# Designing a minibinder against FlbT

An arginine sits on a helix of FlbT, a flagellar biosynthesis repressor from Alphaproteobacteria, with leucine, alanine and isoleucine following along the same stretch. This mix of charge and nonpolar surface is the site for an 85-residue helical minibinder.

Target sequence: MALVIDLKAGERVIIGEAVVTNGAQRTTLSIEGDVPILREKDILRPEDATTPCKRLYLAVQIMYVTGKASPLHEPYFQLAREIQLAAPSTVPLILEVNRNIIAGSYYRALKAAKRLVDYEAELTGHV

Starting binder: MSFAEYMREPFRGLFGDDGEEEFERLLERYFGDDEELRRRLRRRRREAKRKFDAGDTEEAIAEFLKDPLVMRFLRDLRRAIARNR

All structures and outcomes here are computed from a structural model, so they are plausible but have not been confirmed by measurement.

At the start, binder Leu65 rests against that arginine, Arg55, while its neighbours on the fourth helix meet target Ile62 and Pro71. The binder's Met1 and Phe3 form backbone hydrogen bonds with target Val19 and Glu17. Each variant is built on the running best, initially this design, and compared with it.

1. Y6F leaves predicted affinity about the same. Tyr6, on the binder's first helix, lies against target Arg12, Val19, Ile43 and Arg45, and hydrogen-bonds to Arg45. Phenylalanine keeps the ring without the hydroxyl, which may therefore matter little, though the variant cannot be placed reliably. Tyr6 stays.

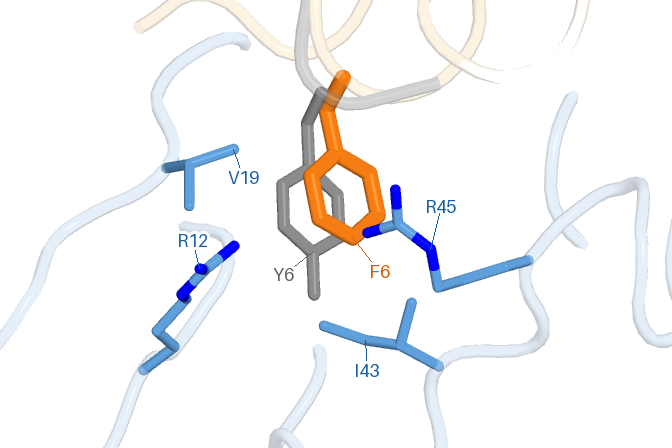
Y6F beside target Arg12, Val19, Ile43 and Arg45, with the old side chain gray, the new one orange and target residues blue. In every panel, a dashed line is a polar contact in that particular model; the text goes by what most predictions agree on, which may be fewer bonds.

2. F11I/R78Y is expected to be a weaker binder and is dropped. Binder Phe11, on the first helix, touches target Pro46, and Arg78, on the fifth, touches target Glu47. Losing either a ring against proline or a positive charge near glutamate could hurt, but the new pose is too uncertain to tell.

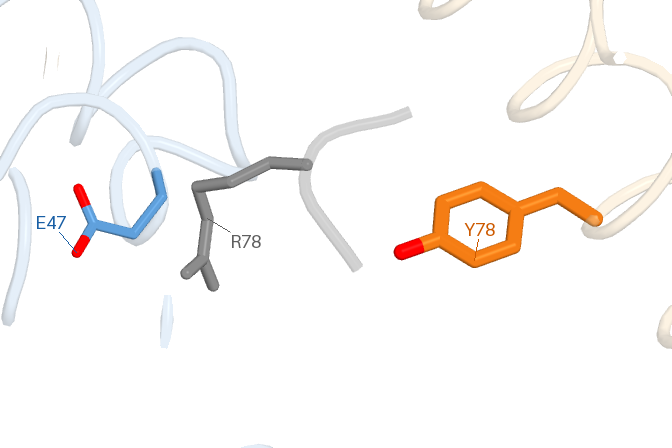
R78Y near target Glu47, with the variant overlaid on the earlier pose.

3. With M1W/E9W, predicted affinity decreases. Binder Met1 lies against target Val19, whereas Glu9 on the first helix only grazes target Arg45. The bulky tryptophans may be hard to accommodate, but no dependable pose shows where they go. The starting design remains the running best.

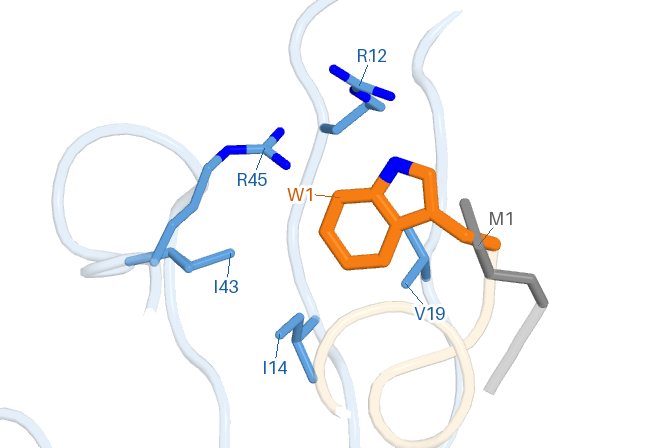
M1W with target Arg12, Ile14, Val19, Ile43 and Arg45.

4. K66L increases predicted affinity greatly. In the loop after the binder's fourth helix, lysine hardly reaches target Glu74 and Gln78, whereas leucine settles against Gln78, Leu79 and Glu82. A nonpolar side chain probably suits Leu79 and the carbon stems of its polar neighbours. The pose also shifts, bringing binder Met7 onto target Leu58 and Ile62 while binder Glu58 leaves target Thr66. This becomes the running best.

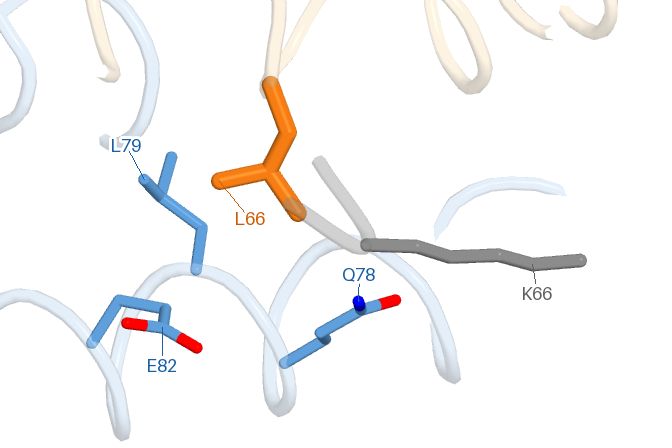
K66L beside target Gln78, Leu79 and Glu82, with the old binder overlaid on the new pose.

5. D67Y is expected to be a much weaker binder. Asp67, in the same binder loop, forms a salt bridge with target Arg55, which tyrosine merely brushes. The fifth helix gains contacts with target Leu123 and Thr124, but binder Met7 loses target Leu58 and Ile62. The broken charge pair is the likeliest cause, and aspartate stays.

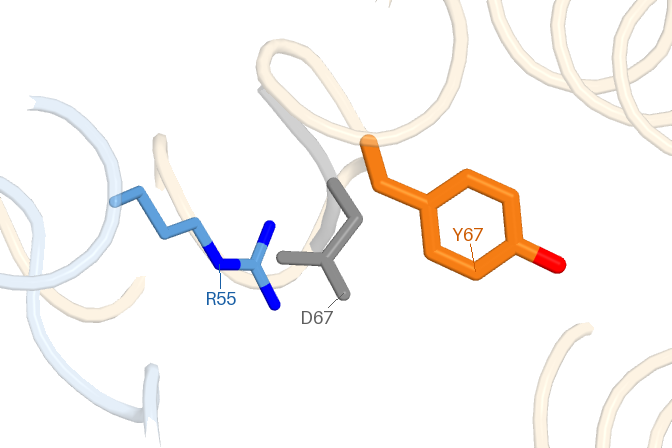
D67Y next to target Arg55.

6. S2L makes little difference to predicted affinity and is not kept. Serine and leucine alike only skim target Glu17 and Val19 from the binder's N-terminal loop, so the added carbon apparently finds little to cover.

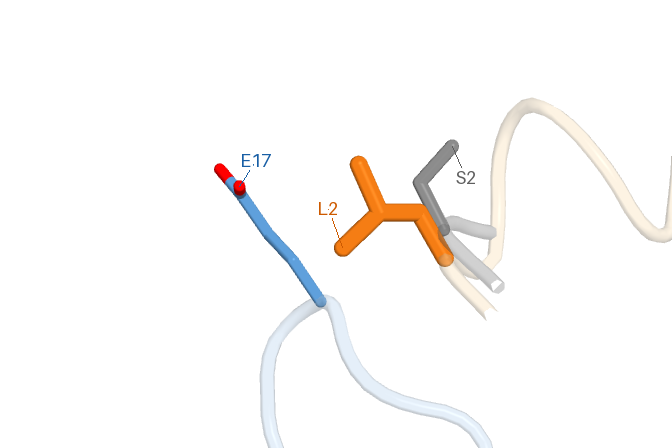
S2L near target Glu17.

7. Predicted affinity decreases sharply with F3Y. Binder Phe3 nestles among target Ile14, Glu17, Ile62 and Val65. This version of the binder may struggle to fit a hydroxyl there, but without a trustworthy pose the cause remains open. The running best keeps phenylalanine.

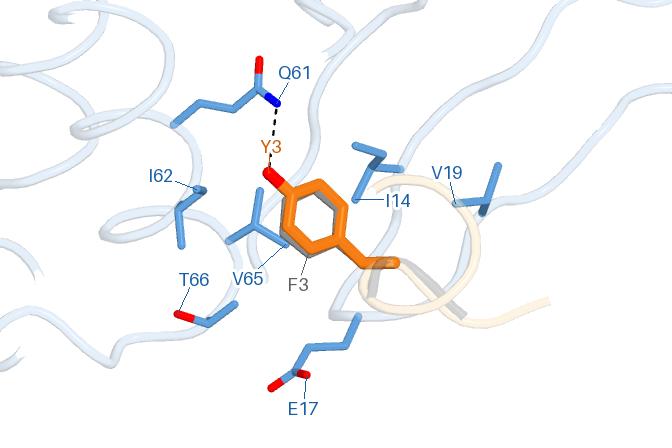
F3Y among target Ile14, Glu17, Gln61, Ile62 and Val65.

8. I61L/D67Y brings a large decrease in predicted affinity and is discarded. Binder Ile61, on the fourth helix, sits against target Leu58 and Ile62, while binder Asp67 pairs with target Arg55. The new contacts are uncertain. Since D67Y alone is very costly, this says little about leucine at position 61.

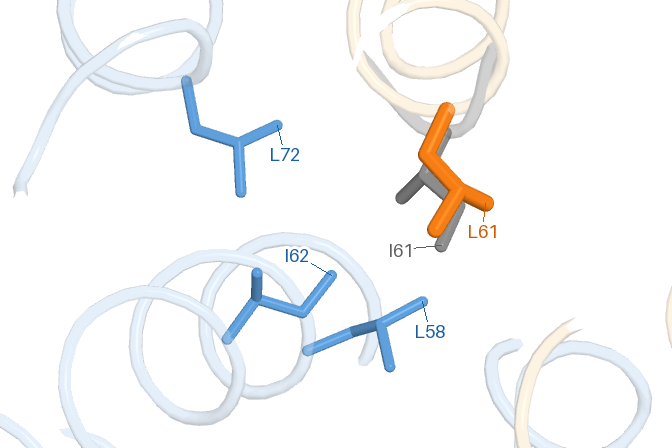
I61L with target Leu58, Ile62 and Leu72.

9. S2K/A62T is expected to bind about as well as the running best, which stands. Lysine at binder position 2 stays as peripheral as serine. On the fourth helix, Ala62 rests on target Pro75 and threonine makes only glancing contact, suggesting that this contact is not critical.

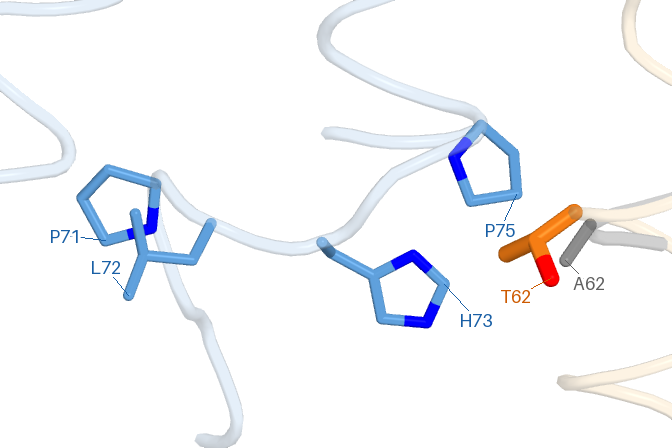
A62T beside target Pro71, Leu72, His73 and Pro75.

10. P68E/M71W is expected to be a stronger binder. Neither original residue, both on the binder's fifth helix, has a lasting contact with the target. Glu68 has none either, but Trp71 lies against target Glu82, even as binder Met7 and Ala62 lose some contacts. The broad indole may add useful packing, and glutamate may affect the start of the helix, but their shares cannot be separated. Both join K66L in the running best.

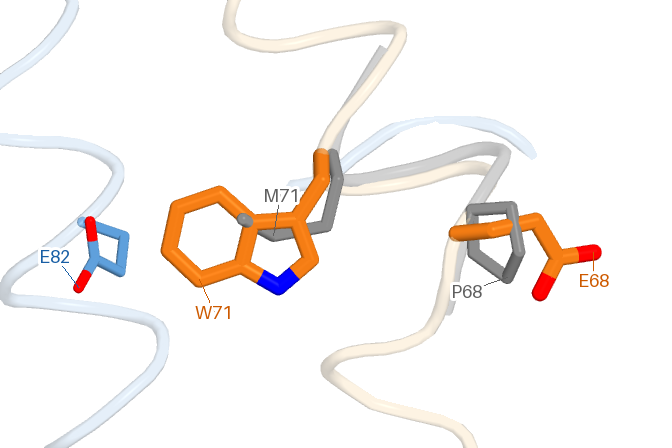
P68E/M71W with target Glu82.

11. With E58Q/L66V, predicted affinity decreases steeply, so neither mutation is kept. Glutamine at binder position 58 removes a negative charge near target Glu17 and still meets target Ile62 and Pro71. Binder Val66, like leucine, touches target Gln78 and Leu79. The shorter valine might fill that patch less well, but the contacts do not explain the loss.

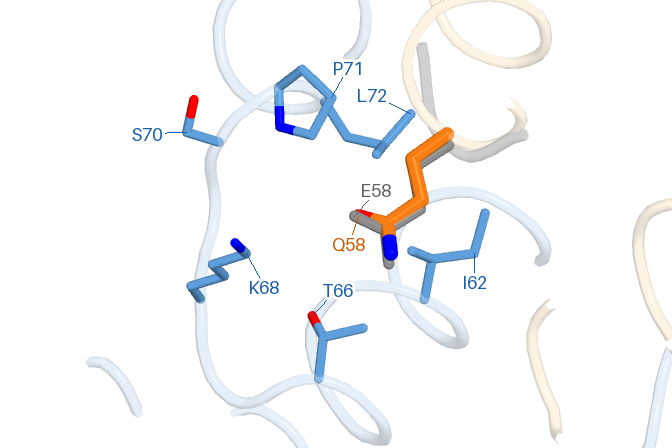
E58Q among target Ile62, Thr66, Lys68 and Pro71.

12. F3Y, now on the binder carrying P68E/M71W, leaves predicted affinity essentially unchanged. Tyrosine keeps the packing and backbone hydrogen bond of phenylalanine and adds a hydrogen bond to target Gln61, while binder Tyr6 loses target Ile43. The contrast with variant 7 suggests that a mutation's cost depends on the rest of the binder. Phe3 stays.

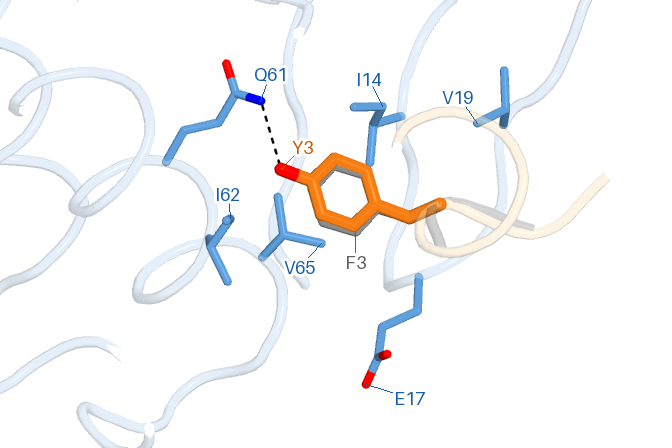
F3Y with target Ile14, Glu17, Val19, Gln61, Ile62 and Val65.

13. Predicted affinity holds steady with F3Y/Y6W. Binder Tyr3 again bonds to target Gln61. Trp6 keeps tyrosine's contacts with target Val19, Ile43 and Arg45, adding Ile14 and a backbone hydrogen bond to Arg45. Binder Met1 loses its packing against Val19, perhaps offsetting these gains. The running best is unchanged.

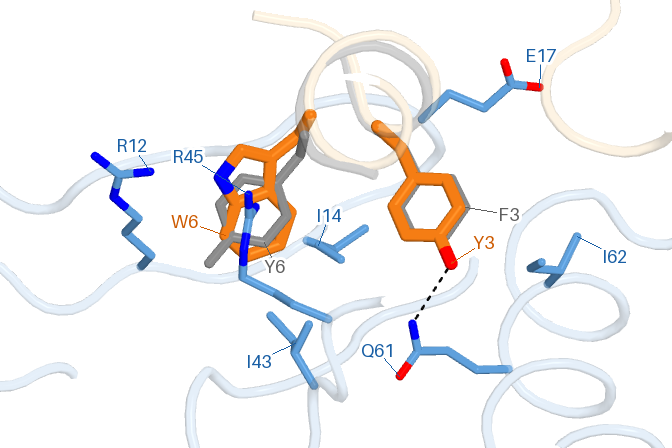
F3Y/Y6W among target Ile14, Glu17, Ile43, Arg45 and Gln61.

14. E58A/I61F is expected to be a far weaker binder and is set aside. Alanine at binder position 58 keeps target Pro71 but gives up Ile62. Phenylalanine at binder position 61 keeps target Ile62 but, despite its size, gives up Leu58. Either change could loosen the fourth helix's fit against this nonpolar surface.

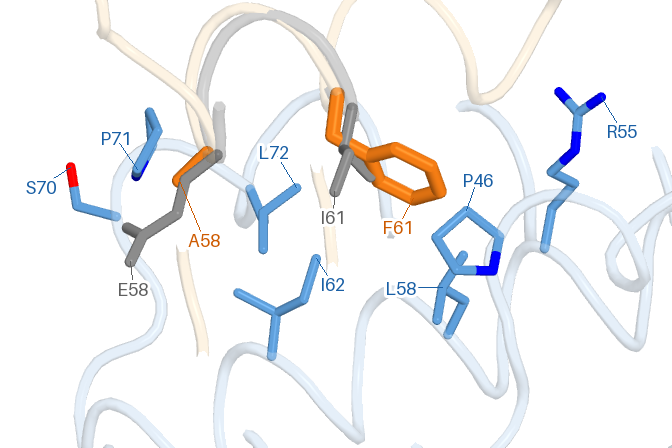
E58A/I61F beside target Leu58, Ile62, Pro71 and Leu72.

15. P10H decreases predicted affinity greatly. Pro10, on the binder's first helix, touches target Glu47; histidine hydrogen-bonds to it and also reaches target Arg45 and Pro46. However, binder Tyr6, Glu58 and Glu59 lose their respective contacts with target Arg45, Ile62 and Pro71. The local gain seems to disturb the wider fit, and proline stays.

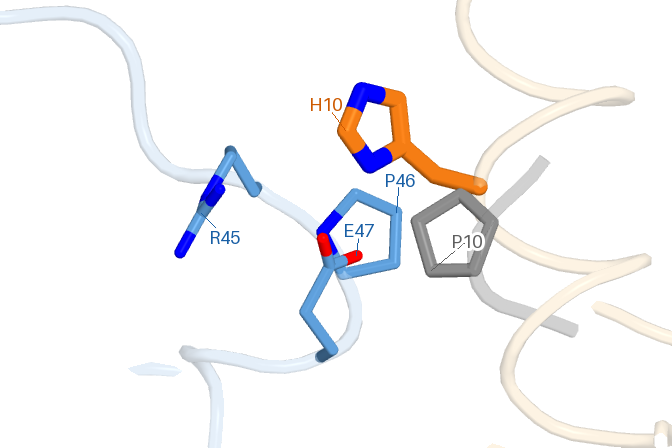
P10H against target Arg45, Pro46 and Glu47.

16. S2W is expected to be a weaker binder and is not kept. Serine skims target Glu17 and Val19, and tryptophan skims only Val19. Binder Met1 and Phe3 lose their backbone hydrogen bonds to these residues, although binder Arg78 gains a salt bridge with target Glu82. Since leucine and lysine are tolerated here, tryptophan's greater bulk probably dislodges the N-terminus.

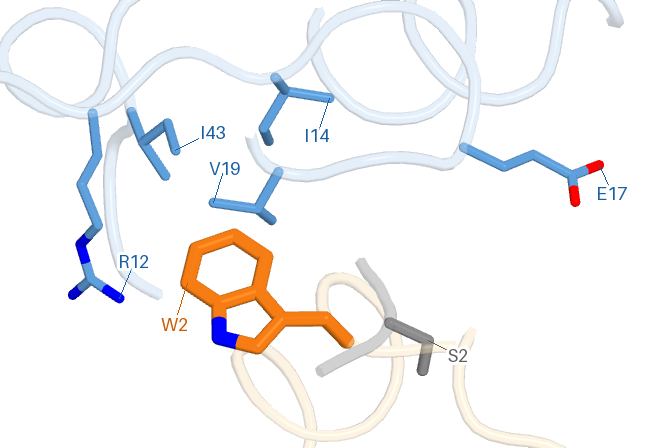
S2W near target Arg12, Ile14, Glu17, Val19 and Ile43.

The best design overall is variant 10, carrying K66L/P68E/M71W. Its interface is modelled with confidence, and it is expected to be a much stronger binder than the starting design.

Final binder: MSFAEYMREPFRGLFGDDGEEEFERLLERYFGDDEELRRRLRRRRREAKRKFDAGDTEEAIAEFLLDELVWRFLRDLRRAIARNR

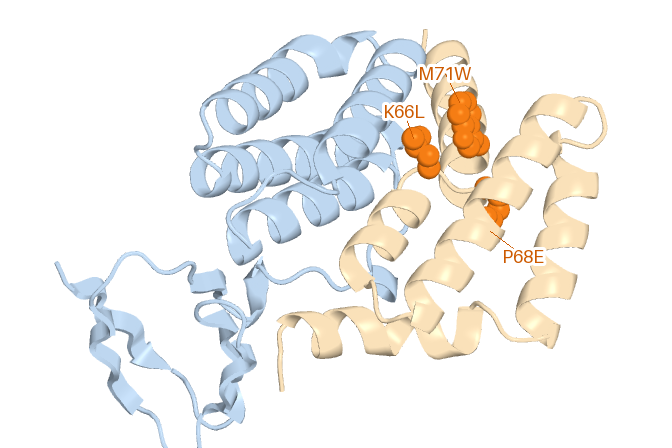
The final complex, with the target pale blue, the binder pale orange and the K66L/P68E/M71W side chains as orange spheres.

Against FlbT, the predictions favor nonpolar packing around a charge pair, with binder Asp67 meeting target Arg55. They favor leucine at binder position 66, against target Gln78 and Leu79, and the combination of Glu68 with Trp71, whose ring covers target Glu82. Binder Ile61 supplies aliphatic packing on target Leu58 and Ile62. The binder's hydrophobic Phe64, Leu65, Val70, Phe73 and Leu74 extend the interface, though no variant tests them.

At the N-terminus, the predictions favor keeping the backbone hydrogen bonds to target Glu17 and Val19. Aromatic rings at binder positions 3 and 6 carry the packing, and enlarging them brings no gain. Changes to avoid include tyrosine at 67, tryptophan at 2, histidine at 10, and the pairs E58Q/L66V, E58A/I61F, F11I/R78Y and M1W/E9W. A new contact is best judged alongside whatever it displaces.